User: What surface of the DUF3253 domain-containing protein from Acidisoma does this nanobody cover?

Target: MDELNGQVEATETAADAGAEKKLNSYEAAILLMVAKTEGGKSITPADVAMSLSENWRPVLHHVRAAARRLAEQGLIEILRHGKPVEPAAMKGVIRLRLKQSS

Starting nanobody: EVQLQASGGGLVQPGGSLRLSCAASGIIGSIVIWSWYRQAPGKQREVVATIVDDGRISYQDSVEGRFTISRDMAKNTVYLQMNSLKPEDTAVYFCNAVIRSDPVTLYWGQGTQVTVSS

Predicted starting complex, target first:
Amino acid sequence: MDELNGQVEATETAADAGAEKKLNSYEAAILLMVAKTEGGKSITPADVAMSLSENWRPVLHHVRAAARRLAEQGLIEILRHGKPVEPAAMKGVIRLRLKQSS
Amino acid sequence: EVQLQASGGGLVQPGGSLRLSCAASGIIGSIVIWSWYRQAPGKQREVVATIVDDGRISYQDSVEGRFTISRDMAKNTVYLQMNSLKPEDTAVYFCNAVIRSDPVTLYWGQGTQVTVSS
Repeated sequence: MDELNGQVEATETAADAGAEKKLNSYEAAILLMVAKTEGGKSITPADVAMSLSENWRPVLHHVRAAARRLAEQGLIEILRHGKPVEPAAMKGVIRLRLKQSS
Repeated sequence: EVQLQASGGGLVQPGGSLRLSCAASGIIGSIVIWSWYRQAPGKQREVVATIVDDGRISYQDSVEGRFTISRDMAKNTVYLQMNSLKPEDTAVYFCNAVIRSDPVTLYWGQGTQVTVSS
């Protein structure tokens, strides 16, 4: 039992306890690439797309959608002009990196 | 099957400390990313701290300097030392692991309640 005495456990926690989520190829590519990227550096959606396909432009929107999903989970941050932006507000040219301390 | 179990939560006064741990069992593959998340009632889940397999660490601004993430690779366990706790740190805390398996897989642990209150 992991709940304190008398405390209300949040029944709508976002964690599906014990849940497994297999990542699609776009999500996996983003995470593996940002994990290899040195601190303070970032990658672009095009970098990820190129790693997945020689004809990468058609899949770019899939990479951007995957990046949004990962940023919403707090695994990465989306940057515009070198500054983090909210995933729901991402537009235009963006860069991606693991969330890290500055 | 992979299971993540978070523990170490509790009721503590402001300024107090707690140490959370999250042990992974059933791992096939290597853990690339460990993260601690928290979710307060009525709020969205947010990342608190992350450690990557090469040792790089990041923290949410609101906890930097107060919380320390660490790991024991031999035990497949991640820790969160939480110092100088504030009422706004009250939440259910969860751990998360990204595992380089085929396919790459994300696992969520069961949460542990942290309550900071006088």

Advisor: It covers a target strand around Lys21, a helical face bearing Leu31, Leu32 and Ala35, and loop residues including Thr37 and Leu75. All structures and binding outcomes here come from computation, not experiment. Nanobody numbering is sequential, and each trial builds on the running best.

User: What does the binder's Tyr107→Ser do in CDR3?

Advisor: Predicted affinity rises, and the mutation is kept. Tyrosine lies against target Glu20, whereas serine only grazes Ala19 and Glu20. Binder Leu106 also loses its packing on target Lys21, so the contacts don't explain the gain.

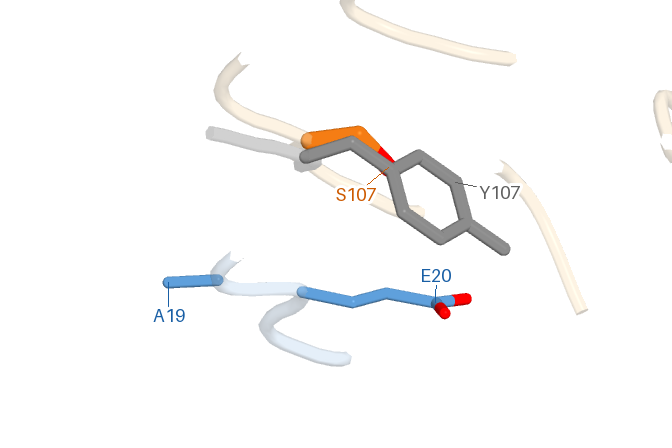
Tyr107→Ser near Ala19 and Glu20, with the old side chain gray, the new orange and target residues blue. Dashes in these pictures mark polar contacts in a single prediction; the text goes by what most predictions agree on, which may be fewer bonds.

User: And Arg56→Glu, in CDR2?

Advisor: Predicted affinity falls sharply, with no reliable binding arrangement. Arginine hydrogen-bonds to the target backbone at Ala35 and Thr37 and rests on Glu38. Glutamate cannot donate those bonds and may repel Glu38.

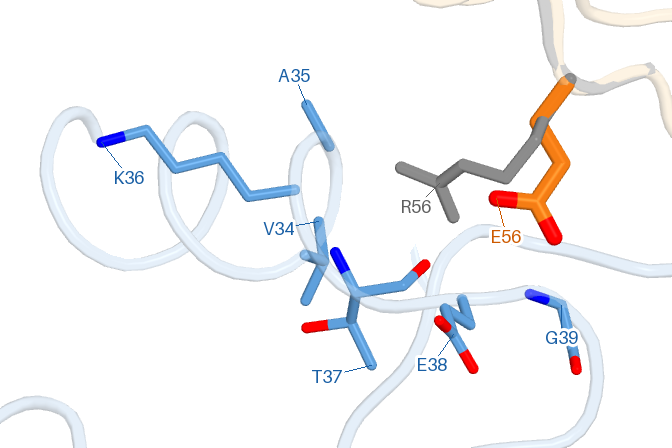
Arg56→Glu overlaid on the earlier pose, beside target Val34 through Gly39.

User: How about Ser58→Thr, also in CDR2?

Advisor: This raises predicted affinity and joins the running best. Serine brushes target Lys99 and Gln100, threonine only Gln100. Such faint contacts leave the benefit unexplained.

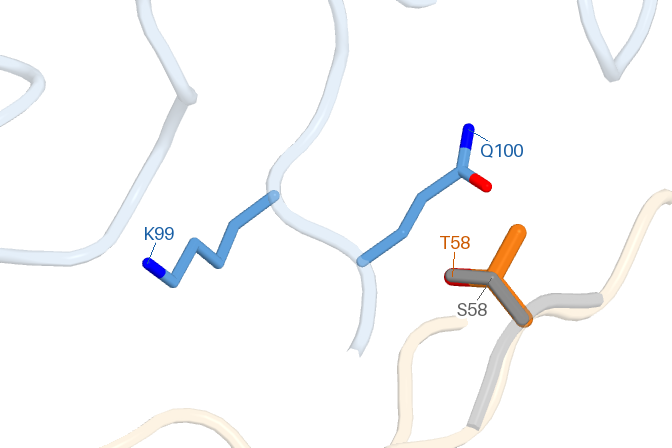
Ser58→Thr near target Lys99 and Gln100.

User: What if Thr58→Ile, Thr105→Lys and Ser107→Pro come together?

Advisor: There is a large fall in predicted affinity, and the complex cannot be placed with confidence. Beforehand, binder Thr105 sits on target Glu20, while the other two make only glancing contact. Proline might disrupt CDR3's strand pairing, but this trial cannot apportion blame.

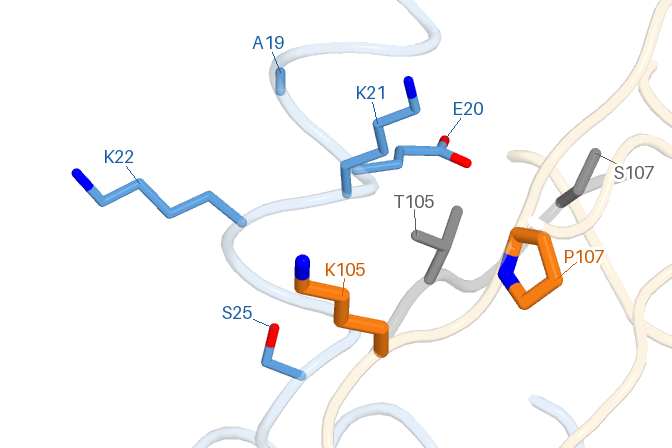
Thr105→Lys and Ser107→Pro near target Ala19 through Lys22 and Ser25.

User: What about Val52→Glu in CDR2?

Advisor: Predicted affinity falls steeply, again without a trustworthy pose. Valine covers target Ala35, and burying a charge against that methyl group is probably costly.

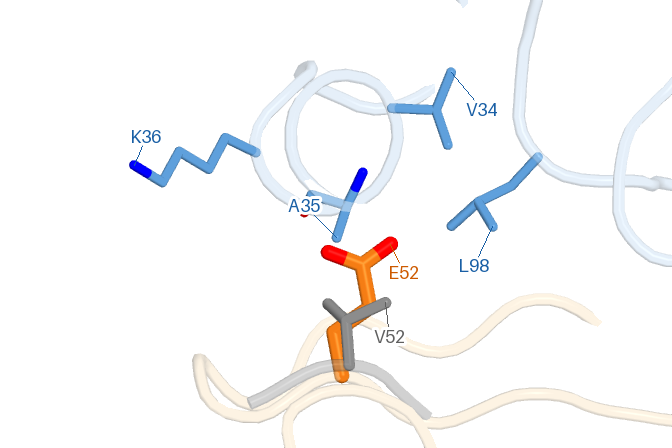
Val52→Glu overlaid on the earlier pose, near target Val34, Ala35, Lys36 and Leu98.

User: In CDR1, how does Val32→Ile fare?

Advisor: It lowers predicted affinity. Both side chains meet target Leu32, so the extra carbon finds no new partner and may fit less comfortably.

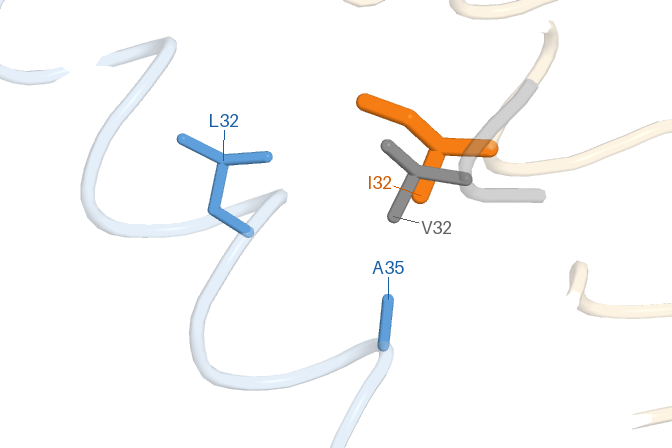
Val32→Ile near target Leu32 and Ala35.

User: And Val32→Pro?

Advisor: Predicted affinity is essentially unchanged, so valine stays. Proline keeps the contact with target Leu32, suggesting that a compact nonpolar group suffices.

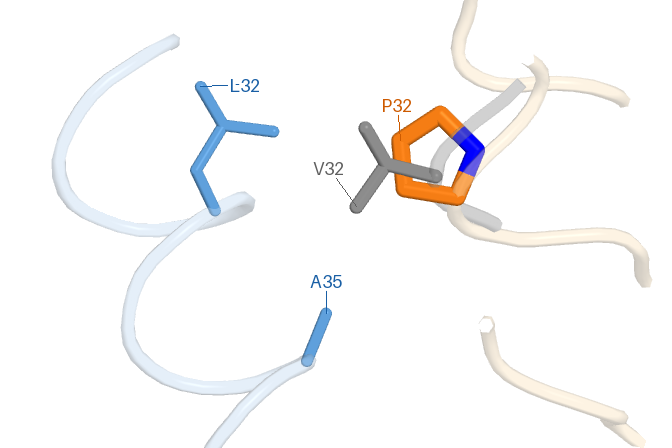
Val32→Pro near target Leu32 and Ala35.

User: What follows from Arg100→Glu in CDR3?

Advisor: Predicted affinity falls. Arginine lies near the like charge of target Lys36, but glutamate settles on Leu32 and forms no salt bridge. Binder Phe94 replaces Gln110 against target Ala17, and binder Val104 gains contact with Leu23. Reversing an apparently unfavorable charge need not help.

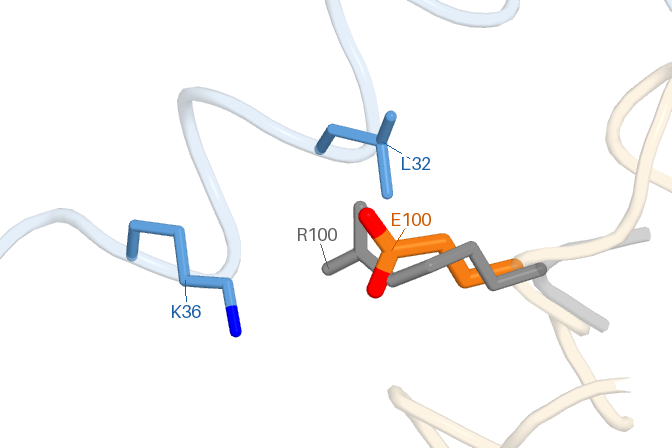
Arg100→Glu near target Leu32 and Lys36.

User: How does Thr105→Ile do in that loop?

Advisor: Predicted affinity rises, making this the running best. Threonine touches target Glu20, and isoleucine reaches Lys22 as well. It plausibly nestles against the hydrocarbon stems of these charged residues.

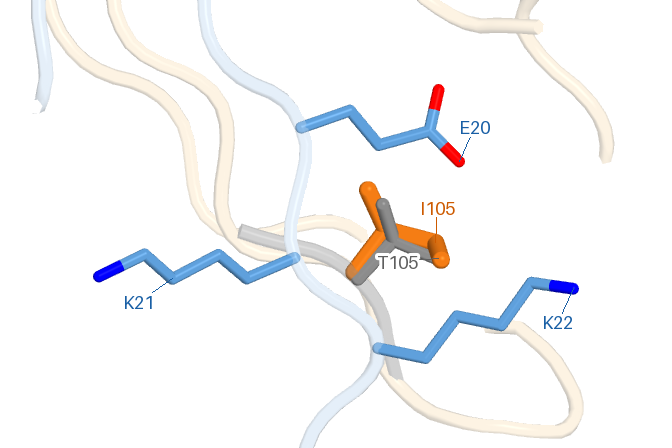
Thr105→Ile beside target Glu20, Lys21 and Lys22.

User: What does Arg56→Glu do on this background?

Advisor: It brings a large fall in predicted affinity. Arginine's bonds to the target backbone at Ala35 and Thr37 give way to glutamate leaning on Lys36. The binder shifts, and its Val98 leaves target Leu31 as its Ile33 gains Leu31 and Leu32. Both glutamate trials suggest that arginine anchors the pose.

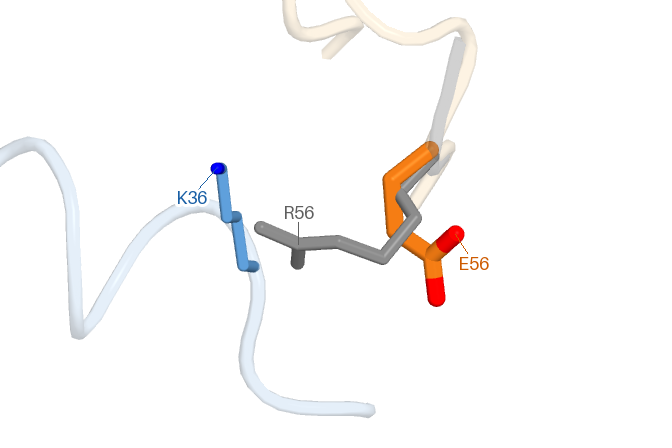
Arg56→Glu near target Lys36, with the old binder overlaid on the new pose.

User: What about Val32→Thr?

Advisor: Predicted affinity goes down. Threonine still touches target Leu32, but swaps a methyl for a hydroxyl, probably a poorer match for leucine.

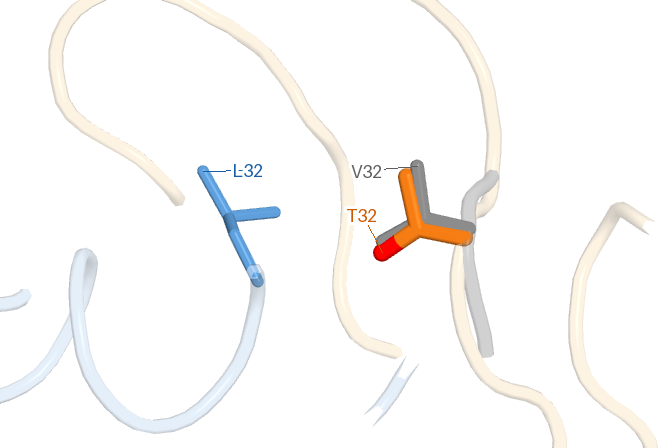
Val32→Thr beside target Leu32.

User: And Ser107→Pro alone?

Advisor: Predicted affinity falls heavily. Proline skims target Ala19 and Glu20 as serine does, plus Lys21. However, neighboring binder Trp108 loses its backbone bond to Ala19 and its contact with Asp16. The rigid ring likely distorts the paired strand.

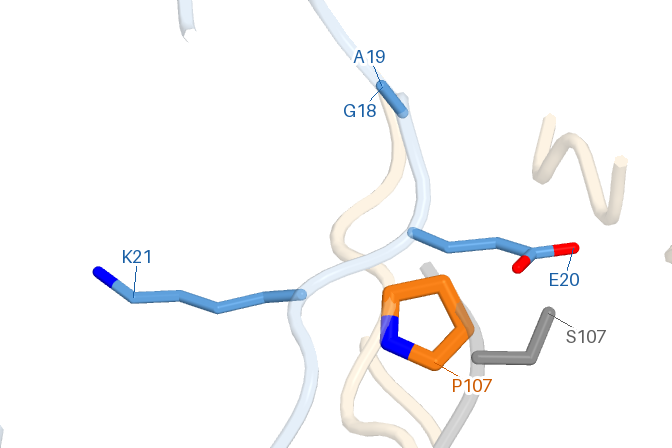
Ser107→Pro beside target Gly18 through Lys21.

User: What happens with Asp54→Gly, Arg100→Lys and Pro103→Ser together?

Advisor: Predicted affinity rises, and all three carry forward. Binder position 54, in CDR2, has no lasting target contact either way. Lys100 lies on target Leu32, whereas arginine sat near Lys36, and Ser103 retains proline's contact with Lys22. Binder Ile33 gains target Leu31, while Arg56 moves a backbone bond from Ala35 to Val34 and reaches Gly39. No single mutation can be credited.

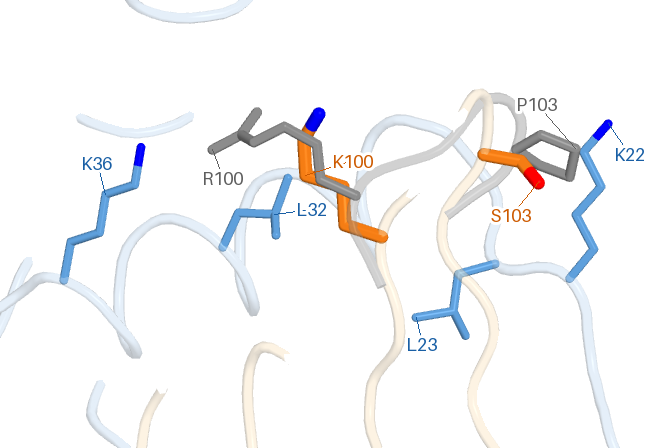
Arg100→Lys and Pro103→Ser near target Lys22, Leu23, Leu32 and Lys36.

User: How about Asn96→His, at the base of CDR3?

Advisor: The result is a fall in predicted affinity. Either residue just brushes target Leu75, but binder Arg45 loses its salt bridge to Asp16, and binder Ile33 and Tyr37 lose packing on Leu31 and Gly74. The bulkier ring may unsettle its surroundings.

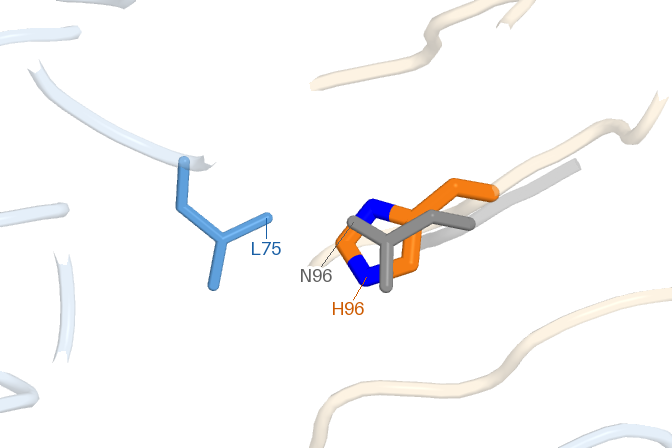
Asn96→His near target Leu75.

User: And Val104→Ile in CDR3?

Advisor: Predicted affinity falls. Isoleucine preserves valine's backbone bond to target Leu23 and its contacts with Ala28 and Leu32, and adds packing on Leu23. Binder Arg56 regains its bond to Ala35, but Lys100 comes off target Leu32, perhaps through crowding.

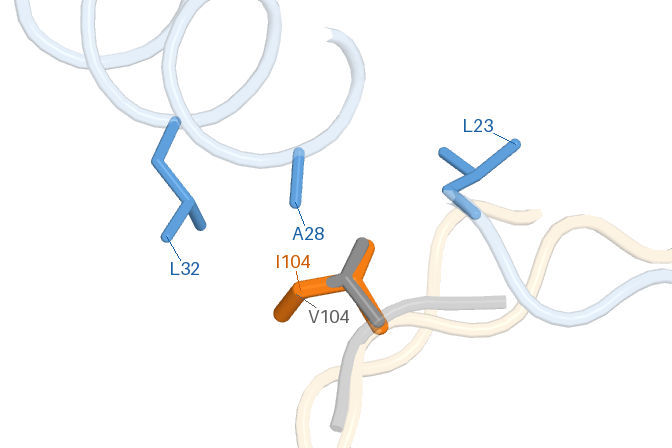
Val104→Ile among target Leu23, Ala28 and Leu32.

User: What does the reversal Ser107→Tyr do?

Advisor: It lowers predicted affinity, consistent with the first trial. Tyrosine presses on target Glu20, which serine only skirts. Meanwhile binder Val2 and Arg45 lose hydrogen bonds to Glu20 and Gln73, and Val104 leaves target Leu32. The ring may hinder seating elsewhere.

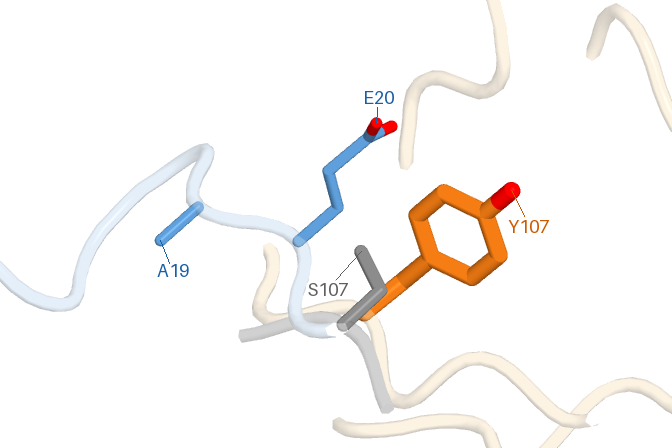
Ser107→Tyr near target Ala19 and Glu20.

User: What about Leu106→Tyr next door?

Advisor: Predicted affinity drops. Tyrosine keeps leucine's backbone bond to target Lys21 and its contacts with Leu23 and Leu75, adding packing on Lys21 and a hydrogen bond to Gln73. Yet binder Arg45 and Trp108 lose bonds to Gln73 and Ala19, and Ile33 leaves Leu31. Those losses apparently outweigh the gains.

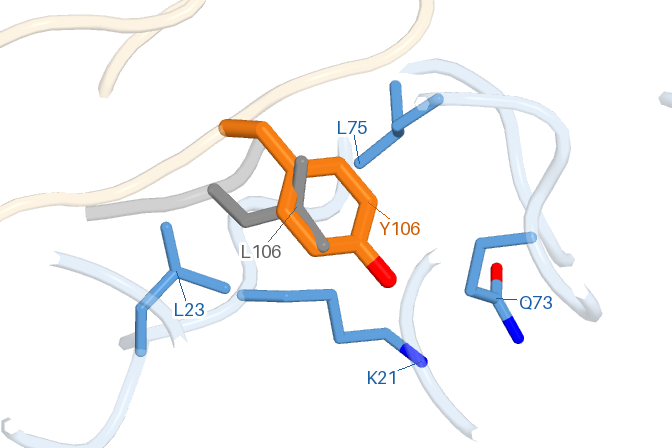
Leu106→Tyr among target Lys21, Leu23, Gln73 and Leu75.

User: How does Val52→Thr fare?

Advisor: Here predicted affinity falls. Threonine stays on target Ala35, while binder Arg45 loses its bond to Gln73 and Trp108 leaves Leu75. Together with the glutamate result, this suggests Ala35 prefers a nonpolar partner.

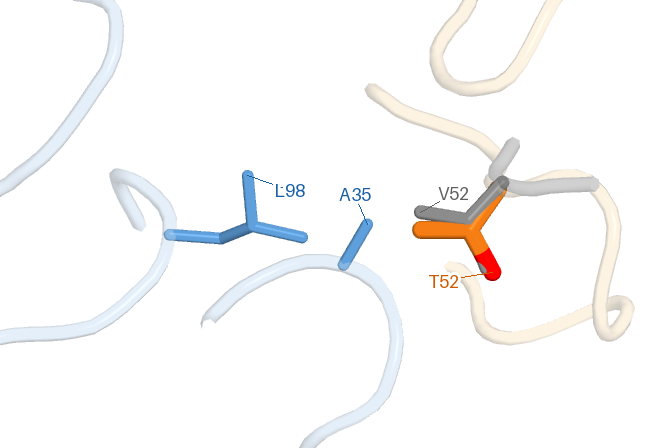
Val52→Thr near target Ala35 and Leu98.

User: And Ile33→Tyr in CDR1?

Advisor: Predicted affinity declines. Isoleucine spans target Leu31 and Ala35, whereas tyrosine meets Leu98 instead. Binder Val52, Arg56 and Val98 also lose contacts with the helix, so the ring is probably too large.

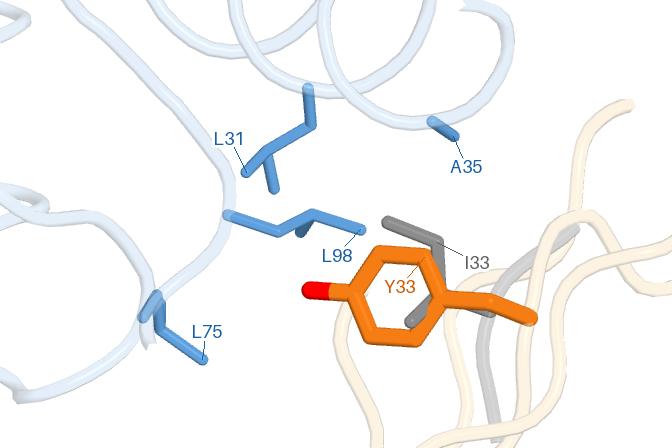
Ile33→Tyr among target Leu31, Ala35, Leu75 and Leu98.

User: Which design is best overall?

Advisor: The one carrying Asp54→Gly, Ser58→Thr, Arg100→Lys, Pro103→Ser, Thr105→Ile and Tyr107→Ser. Its predicted affinity is far above the starting design's, and its interface is confidently modelled.

Final nanobody: EVQLQASGGGLVQPGGSLRLSCAASGIIGSIVIWSWYRQAPGKQREVVATIVDGGRITYQDSVEGRFTISRDMAKNTVYLQMNSLKPEDTAVYFCNAVIKSDSVILSWGQGTQVTVSS

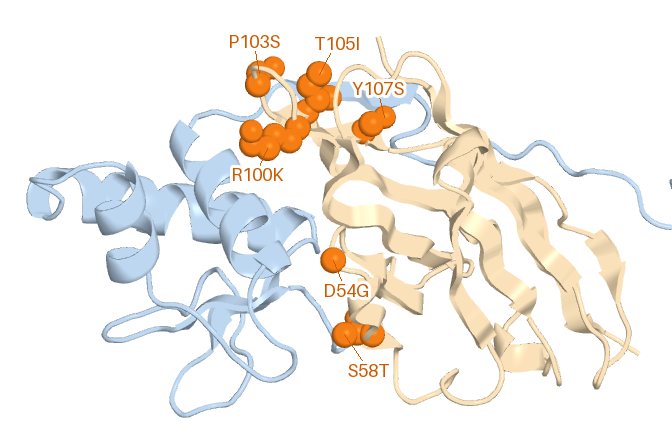
The final complex, with the target pale blue, the binder pale orange and side chains differing from the start as orange spheres.

User: So what does this target want from a binder?

Advisor: The predictions favor a binder strand whose Val104, Leu106 and Trp108 pair backbone to backbone with target Leu23, Lys21, Ala19 and Gly18. Along it, they prefer isoleucine at 105 against target Glu20, serine at 107, and no extra bulk at 104 or 106.

Over the target's Leu31, Leu32 and Ala35, they favor modest nonpolar side chains: binder Val32 or Pro32, Ile33, Val52 and Val98. Binder Arg56 donates hydrogen bonds where that helix ends, and framework Tyr37 and Arg45 hold the target around Gly74, Gln73 and Asp16.

They disfavor proline at binder position 107, glutamate at 52, 56 or 100, threonine at 32 or 52, and large rings at 33, 96, 106 or 107, where added bulk tends to cost contacts elsewhere.